Researcher: The target is a ChsH2 rubredoxin-like zinc ribbon domain-containing protein from Archaea, possibly just one domain of it, with this sequence: MRIGISGDKKWKKIIGSLCPSCGKVIVPPRAICGRCHTRMDERVTVSNRGTVNCFVVSPPVKKGEYNVLGMDPVEMGMAEEGEVLIPVYVQFDGSYSNVATTLENVDPKDVYIGMRVQAVWKEETEGALSDLEAVEPIKD

The starting nanobody, numbered sequentially along the chain, is: EVQLVESGGGLVQAGGSLRLSCAASGSTSNTYRMGWYRQAPGKQRVVVASIQSNGTLIYSNSVKGRFTISRDNAKNTVYLQMNSLKPEDTAVYYCWLDSYGGRDYWGQGTQVTVSS

Modelled complex:
Amino acid sequence: MRIGISGDKKWKKIIGSLCPSCGKVIVPPRAICGRCHTRMDERVTVSNRGTVNCFVVSPPVKKGEYNVLGMDPVEMGMAEEGEVLIPVYVQFDGSYSNVATTLENVDPKDVYIGMRVQAVWKEETEGALSDLEAVEPIKD
Amino acid sequence: EVQLVESGGGLVQAGGSLRLSCAASGSTSNTYRMGWYRQAPGKQRVVVASIQSNGTLIYSNSVKGRFTISRDNAKNTVYLQMNSLKPEDTAVYYCWLDSYGGRDYWGQGTQVTVSS
Repeated sequence: MRIGISGDKKWKKIIGSLCPSCGKVIVPPRAICGRCHTRMDERVTVSNRGTVNCFVVSPPVKKGEYNVLGMDPVEMGMAEEGEVLIPVYVQFDGSYSNVATTLENVDPKDVYIGMRVQAVWKEETEGALSDLEAVEPIKD
Repeated sequence: EVQLVESGGGLVQAGGSLRLSCAASGSTSNTYRMGWYRQAPGKQRVVVASIQSNGTLIYSNSVKGRFTISRDNAKNTVYLQMNSLKPEDTAVYYCWLDSYGGRDYWGQGTQVTVSS
């Protein structure tokens, strides 16, 4: 199965909006460039590889601990009980903006700002940014 | 301070090719974004192709597959190979450099005219 993301249906690609005025690419796609206030009608592909600009290592999640206001990652299907999550902001090469996702396949002690990562895609995709499951470190 | 000098423009038949060059001099760095913008008559100047600070290439969809941007860091020169030219590509082409957190630099522009 061939799989895309954001506007390039069924292909495993990171798609952003190209600002014609400042040349920045915004991921996920937006209608208006936040800096230039210019309409961005063009969508372009950026790299599946990127750099971690920010991260947090969660404590092991516990079912029910965040149930106040209905925010429980275990009940929301986002994590298994006892799992350590690593939320990250990743800037994919070619993009001006960050994408919020999770970092997988790494010991949490080894995570650092500047780490090089690559996209991990869901098994079943439909050509949207939601097809991005996570990122993982790039191995030499 | 940076100076950009374009060359390679001209008149060409549809389907033809041209190669633009832009020599950069002064306080340059291979980490600066460089690229090409174009301005057609009566329209805004818009980005055509760029090389990001990490070397990633970005193209407008109007030229993707037909134009190739490249950089020779030893010569501080950026190129735009324009193939399969169309009348819609007629514009003044400007070399551009973004000095990372500094000012933008622009060349004087070179005319490209594609006749049908």

Modeller: Every structure and binding effect described here is a computed prediction, and nothing has been measured.

Researcher: The first trial is T56Y/D98F. What do these substitutions do?

Modeller: The binder's T56, in CDR2, rests against the target's D93 and G94, while D98, in CDR3, has no lasting contact. The variant is predicted to bind better and becomes the running best. Y56 keeps the threonine's partners, reaches the target's V46 and S47, and hydrogen-bonds to the backbone of T45 and S47. F98 only grazes the target's K24. Other binder residues gain hydrogen bonds too: Y32 to the target's Q91, and R33 and Q52 to the backbone of G94. The tyrosine looks like the main contributor, spanning two target loops, but this trial cannot separate the substitutions.

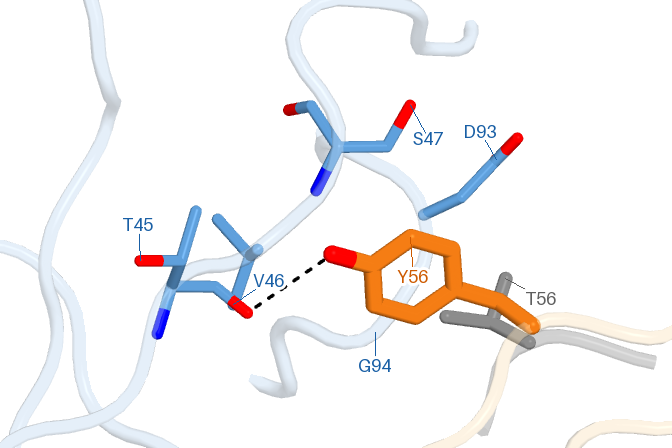
T56Y near the target's T45, V46, S47, D93 and G94, with the old side chain in gray, the new one in orange and target residues in blue. Only one of the repeated predictions is pictured each time, with dashes for its possible hydrogen bonds; only those that persist from model to model count as bonds in the text.

Researcher: What about Y32N/Y56R/Y59Q?

Modeller: The binder's Y32, in CDR1, bonds to the target's Q91, Y56 bridges the two loops, and Y59, in CDR2, lightly brushes the target's L18 and V44. Replacing all three is predicted to destabilize the complex greatly. No reliable pose emerges, so there are no new contacts to read. Arginine might seem a good partner for the target's D93, but it lacks tyrosine's broad, rigid ring. Any of the substitutions could be responsible.

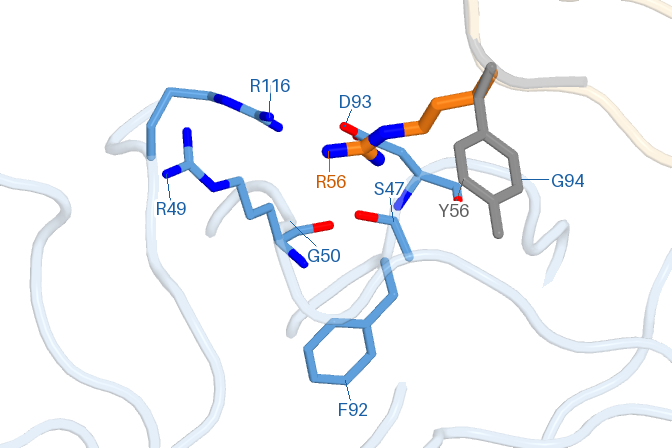
Y56R, laid onto the earlier design's pose, with target residues including S47, F92, D93 and G94.

Researcher: How does Y56M/I58L/F98L fare?

Modeller: Besides Y56, this changes the binder's I58, which sits in CDR2 against the target's V25, V44 and G94, and F98, which skims K24. It scores far below the running best, and its placement on the target is uncertain. All the new side chains are hydrophobic, which suggests that greasiness alone is not enough. Methionine cannot supply tyrosine's hydroxyl, and leucine branches differently from isoleucine.

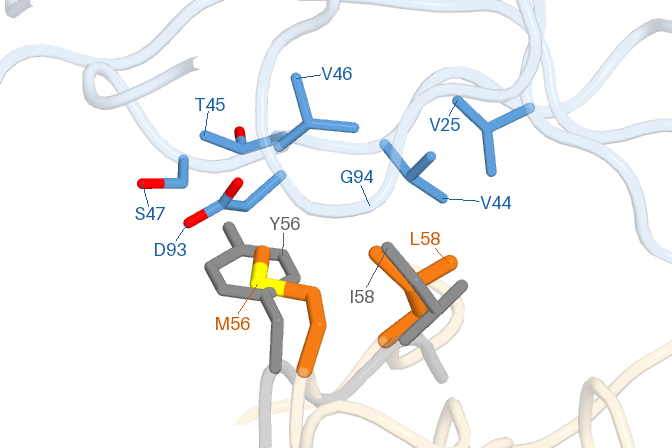
Y56M and I58L with the target's V25, V44, T45, V46, S47, D93 and G94.

Researcher: And Y56R/I58V/Y59R?

Modeller: These neighbours in the binder's CDR2 cover the target's two loops, the V25 and V44 patch and, faintly, L18. The variant is predicted to bind much worse, with no dependable pose. Valine shortens a packing side chain, and the arginines put flexible, charged groups by a partly hydrophobic surface. Both are plausible costs, though neither is isolated.

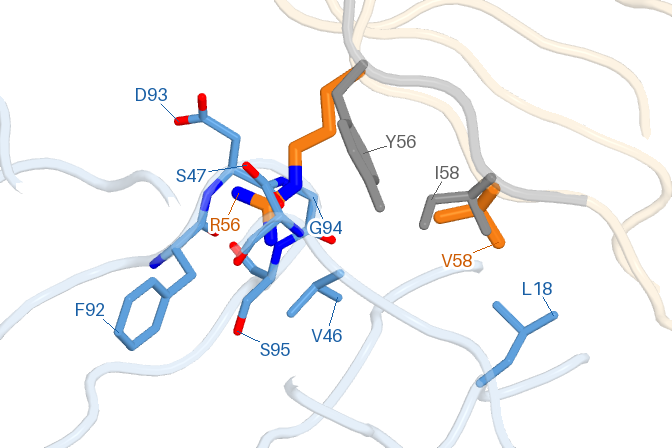
Y56R and I58V, laid onto the earlier design's pose, with target residues including L18, V46, S47, D93 and G94.

Researcher: What happens with R33S/Y56S?

Modeller: The binder's R33, in CDR1, hydrogen-bonds to the backbone of the target's G94, which Y56 also lies against. The pair of serines scores far below the running best and yields no trustworthy arrangement. Serine has a hydroxyl, as tyrosine does, but is probably too short to reach the same partners or cover the surface between them.

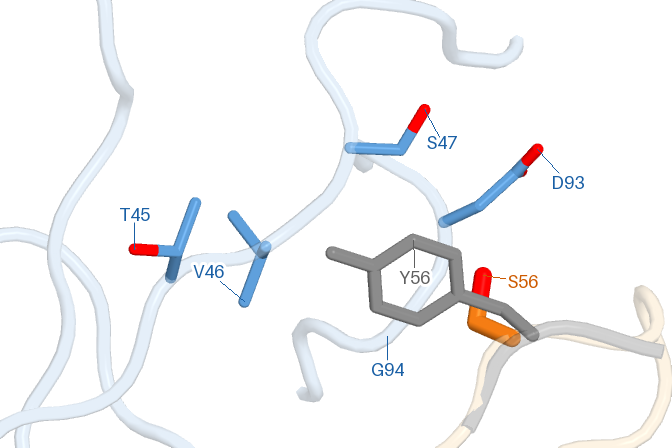
Y56S, laid onto the earlier design's pose, with the target's T45, V46, S47, D93 and G94.

Researcher: What does Y32D/R33K/Y56S give?

Modeller: The binder's Y32 and R33 bond to the target's Q91 and G94, respectively, and Y56 links the G94 loop to V46 and S47. A large destabilization is predicted, and the binder finds no convincing position. Lysine preserves the positive charge at 33, yet the variant fares badly anyway. Every large drop so far involves replacing Y56, making it the leading suspect, though always alongside other changes.

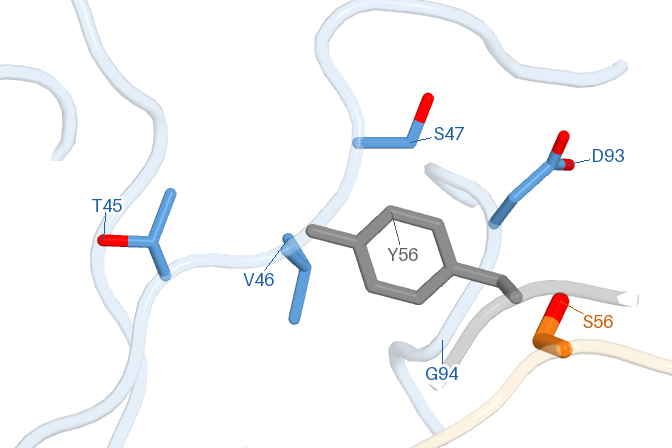
Y56S with the target's T45, V46, S47, D93 and G94.

Researcher: How about Y100K on its own?

Modeller: The binder's Y100 is in CDR3 and makes no stable contact with the target. The variant scores about level with the running best, so it is not kept. Lysine stays clear of the target too, which probably explains why trading a ring for a charge matters so little here.

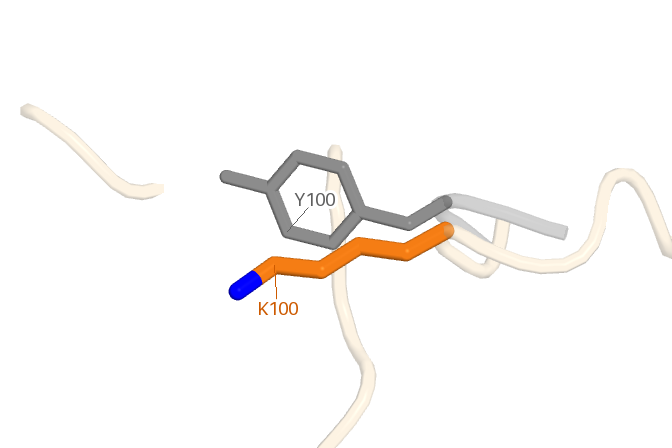
Y100K, with no target residue close enough to be drawn.

Researcher: What is the prediction for Y32R/Y56N?

Modeller: This replaces the binder tyrosines that bond to the target's Q91 and to the backbone of T45 and S47. It is predicted to bind far worse, and no pose can be assigned with confidence. Both new residues can form hydrogen bonds, so that ability alone seems insufficient. Asparagine at 56 would have much less reach and packing surface.

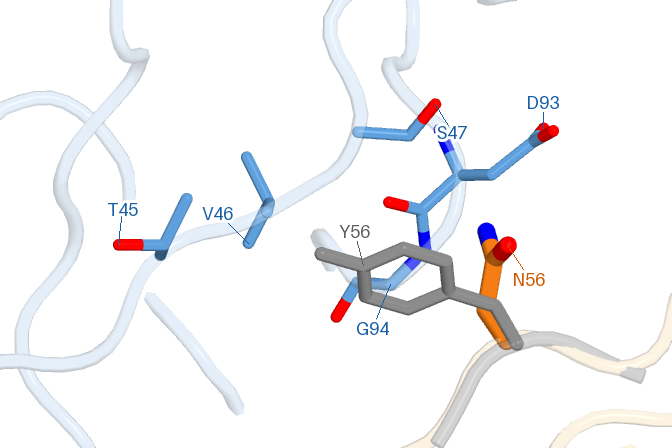
Y56N, laid onto the earlier design's pose, with the target's T45, V46, S47, D93 and G94.

Researcher: And L57P/Y100K/G101N?

Modeller: None of these binder residues, L57 in CDR2 or Y100 and G101 in CDR3, touches the target consistently. Together the substitutions are predicted to stabilize the complex, and all three enter the running best. The new residues make no steady contact either. Elsewhere, the binder's Q52 now leans on the target's D93, while R33 loses its bond to G94. These contacts do not explain the gain. Proline might stiffen the backbone between Y56 and I58, but that is conjecture. Y100K was neutral alone, which points to the other substitutions or the combination.

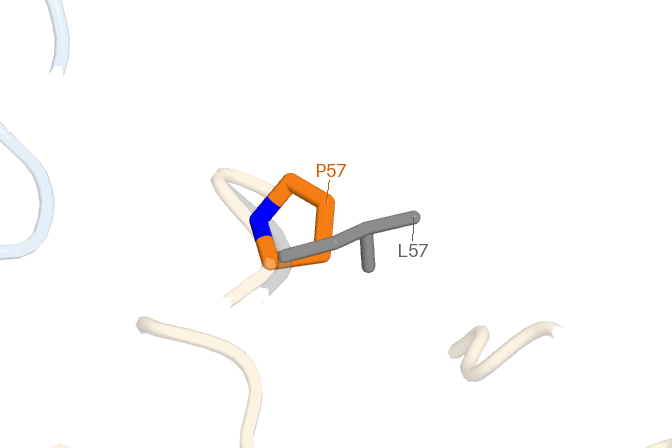
L57P, with no target residue close enough to be drawn.

Researcher: What does Y56T do by itself?

Modeller: The binder's Y56 still lies across the target's V46, S47, D93 and G94 and bonds to the backbone of T45 and S47. Restoring the starting threonine scores far below the running best. T56 touches only D93. The binder's I58 shifts from the target's V44 to V46, and Y32 loses its bond to Q91. This isolates position 56, and suggests that the tyrosine both bridges the loops and helps seat the rest of the binder.

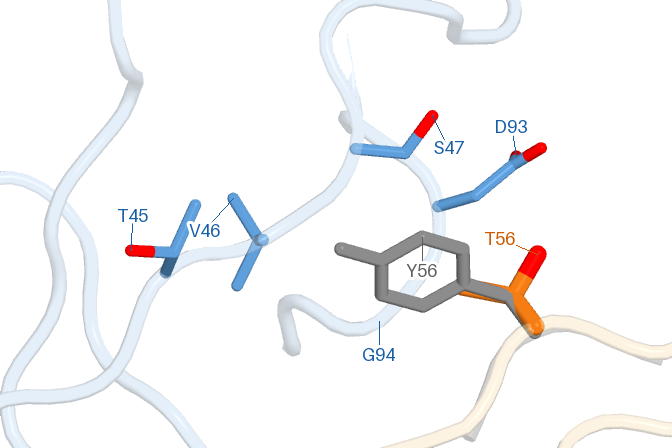
Y56T with the target's T45, V46, S47, D93 and G94.

Researcher: And Y56I?

Modeller: It replaces the same bridging tyrosine, with its packing and backbone bonds. Predicted binding is much worse, and the pose becomes unreliable. Isoleucine might be expected to suit the target's V46, but it is shorter, branches near the backbone and has no hydroxyl. The site appears to need more than a hydrophobic side chain.

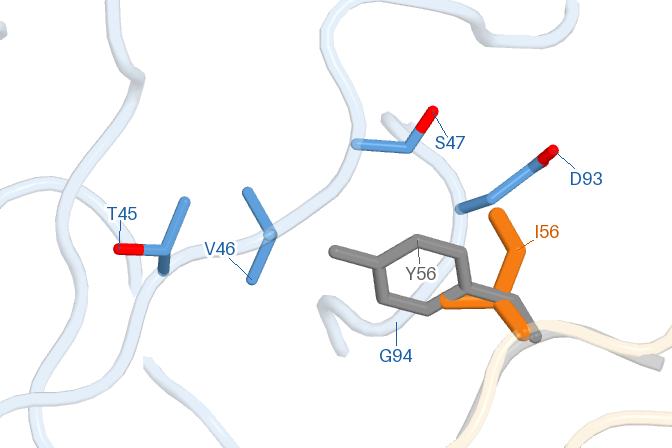
Y56I, laid onto the earlier design's pose, with the target's T45, V46, S47, D93 and G94.

Researcher: How does Y32L compare?

Modeller: In the running best, the binder's Y32 hydrogen-bonds to the target's Q91 and the backbone of S95. The substitution leaves predicted binding essentially unchanged and is not carried forward. Leucine makes no lasting contact, so those bonds seem to add little overall, perhaps because water can satisfy the same groups. It also weakens the case against position 32 in the earlier combined trials, although leucine was not among those replacements.

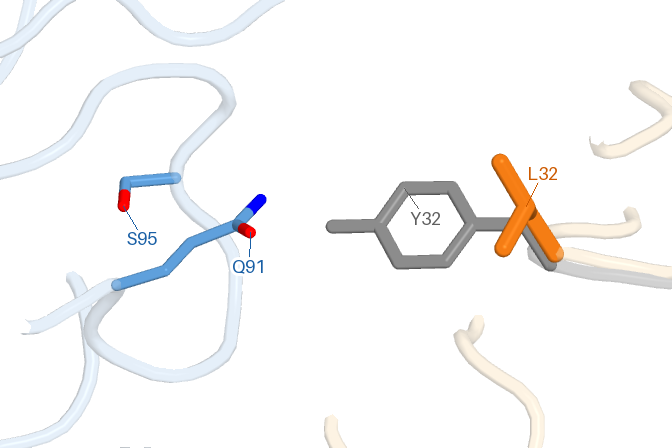
Y32L with the target's Q91 and S95.

Researcher: What about F98I?

Modeller: The binder's F98 now just brushes the target's Y96. The variant scores much the same as the running best, and phenylalanine stays. Isoleucine has no steady partner, so the ring's glancing contact apparently contributes little in this design.

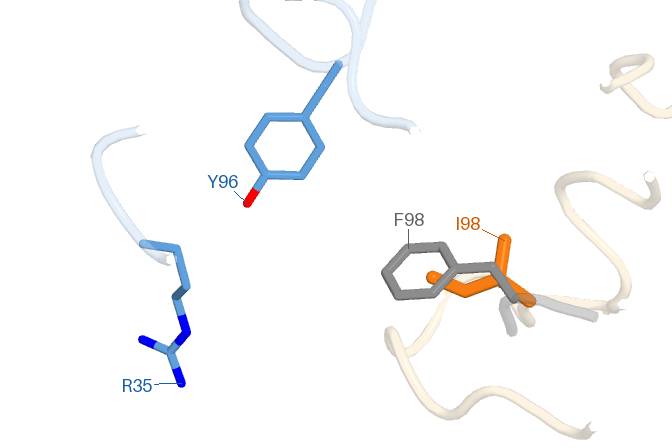
F98I with the target's R35 and Y96.

Researcher: What does R33E do?

Modeller: The binder's R33 has only a faint contact with the target's G94 at this point. Reversing its charge is predicted to bind better, and the variant becomes the running best. E33 forms a salt bridge with the target's K24, so a likely reason is that attraction replaces a positive charge near a lysine. The neighbours adjust as well. The binder's Y32 settles against the target's Y96, Q52 moves from D93 to pack on G94 and bond to the backbone of S95, and Y56 gives up its bond to T45.

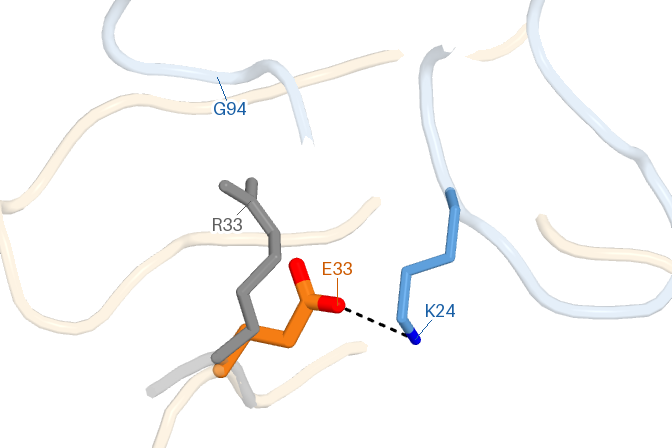
R33E with the target's K24 and G94.

Researcher: And Y56S in this background?

Modeller: The binder's Y56 covers the target's V46, S47, D93 and G94 and retains its bond to the S47 backbone. Serine is predicted to destabilize the complex severely, leaving no credible pose. Even with glutamate at 33, a small hydroxyl-bearing residue apparently cannot stand in for the ring.

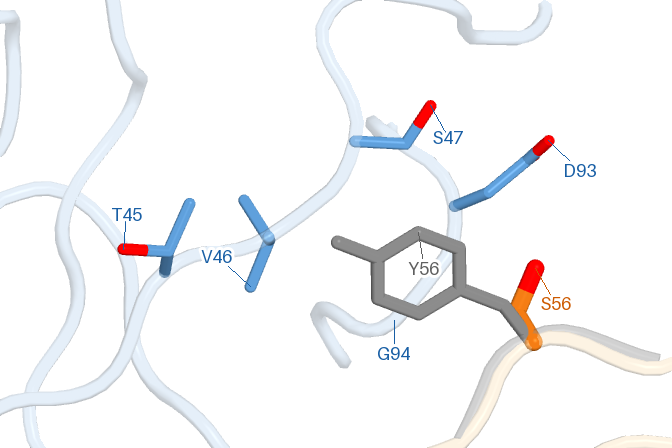
Y56S, laid onto the earlier design's pose, with the target's T45, V46, S47, D93 and G94.

Researcher: Which design is best overall?

Modeller: The one carrying R33E/T56Y/L57P/D98F/Y100K/G101N. It is predicted to bind far better than the start, with a confidently modelled interface. Its sequence is: EVQLVESGGGLVQAGGSLRLSCAASGSTSNTYEMGWYRQAPGKQRVVVASIQSNGYPIYSNSVKGRFTISRDNAKNTVYLQMNSLKPEDTAVYYCWLFSKNGRDYWGQGTQVTVSS

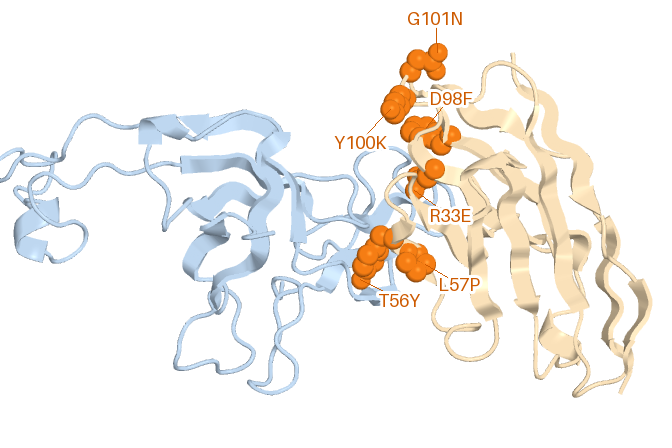
The whole final complex, with the target in pale blue, the binder in pale orange and the side chains that differ from the start as orange spheres.

Researcher: So what does this target want from a binder?

Modeller: Above all, the predictions favor tyrosine at binder position 56, spanning the target's V46, S47, D93 and G94 and bonding to backbone. Threonine, isoleucine and serine each score far below it as single substitutions; other aromatic residues are untested. They also favor glutamate over arginine at 33, opposite the target's K24.

Around these, the binder's I58 packs on the target's V25 and G94, N54 bonds to D93, and Q52 bonds to the backbone of G94 and S95. The framework carries much of the remaining interface: the binder's V46 and V47 cover the target's P20, V47 also meets L18 and G23, Y37 bonds to the backbone of S21 through G23, and S60 and N61 engage E42. None of these is changed alone, so their hydrophobic packing and polar bonds are sensible to keep, though their individual worth is unknown.

Binder positions 32, 98 and 100 tolerate the single replacements tried, and P57 and N101 belong to a favorable combination without touching the target. The predictions favor making further changes at the tolerant positions, while avoiding a positive charge facing the target's K24 and any small or nonaromatic replacement for the binder's Y56.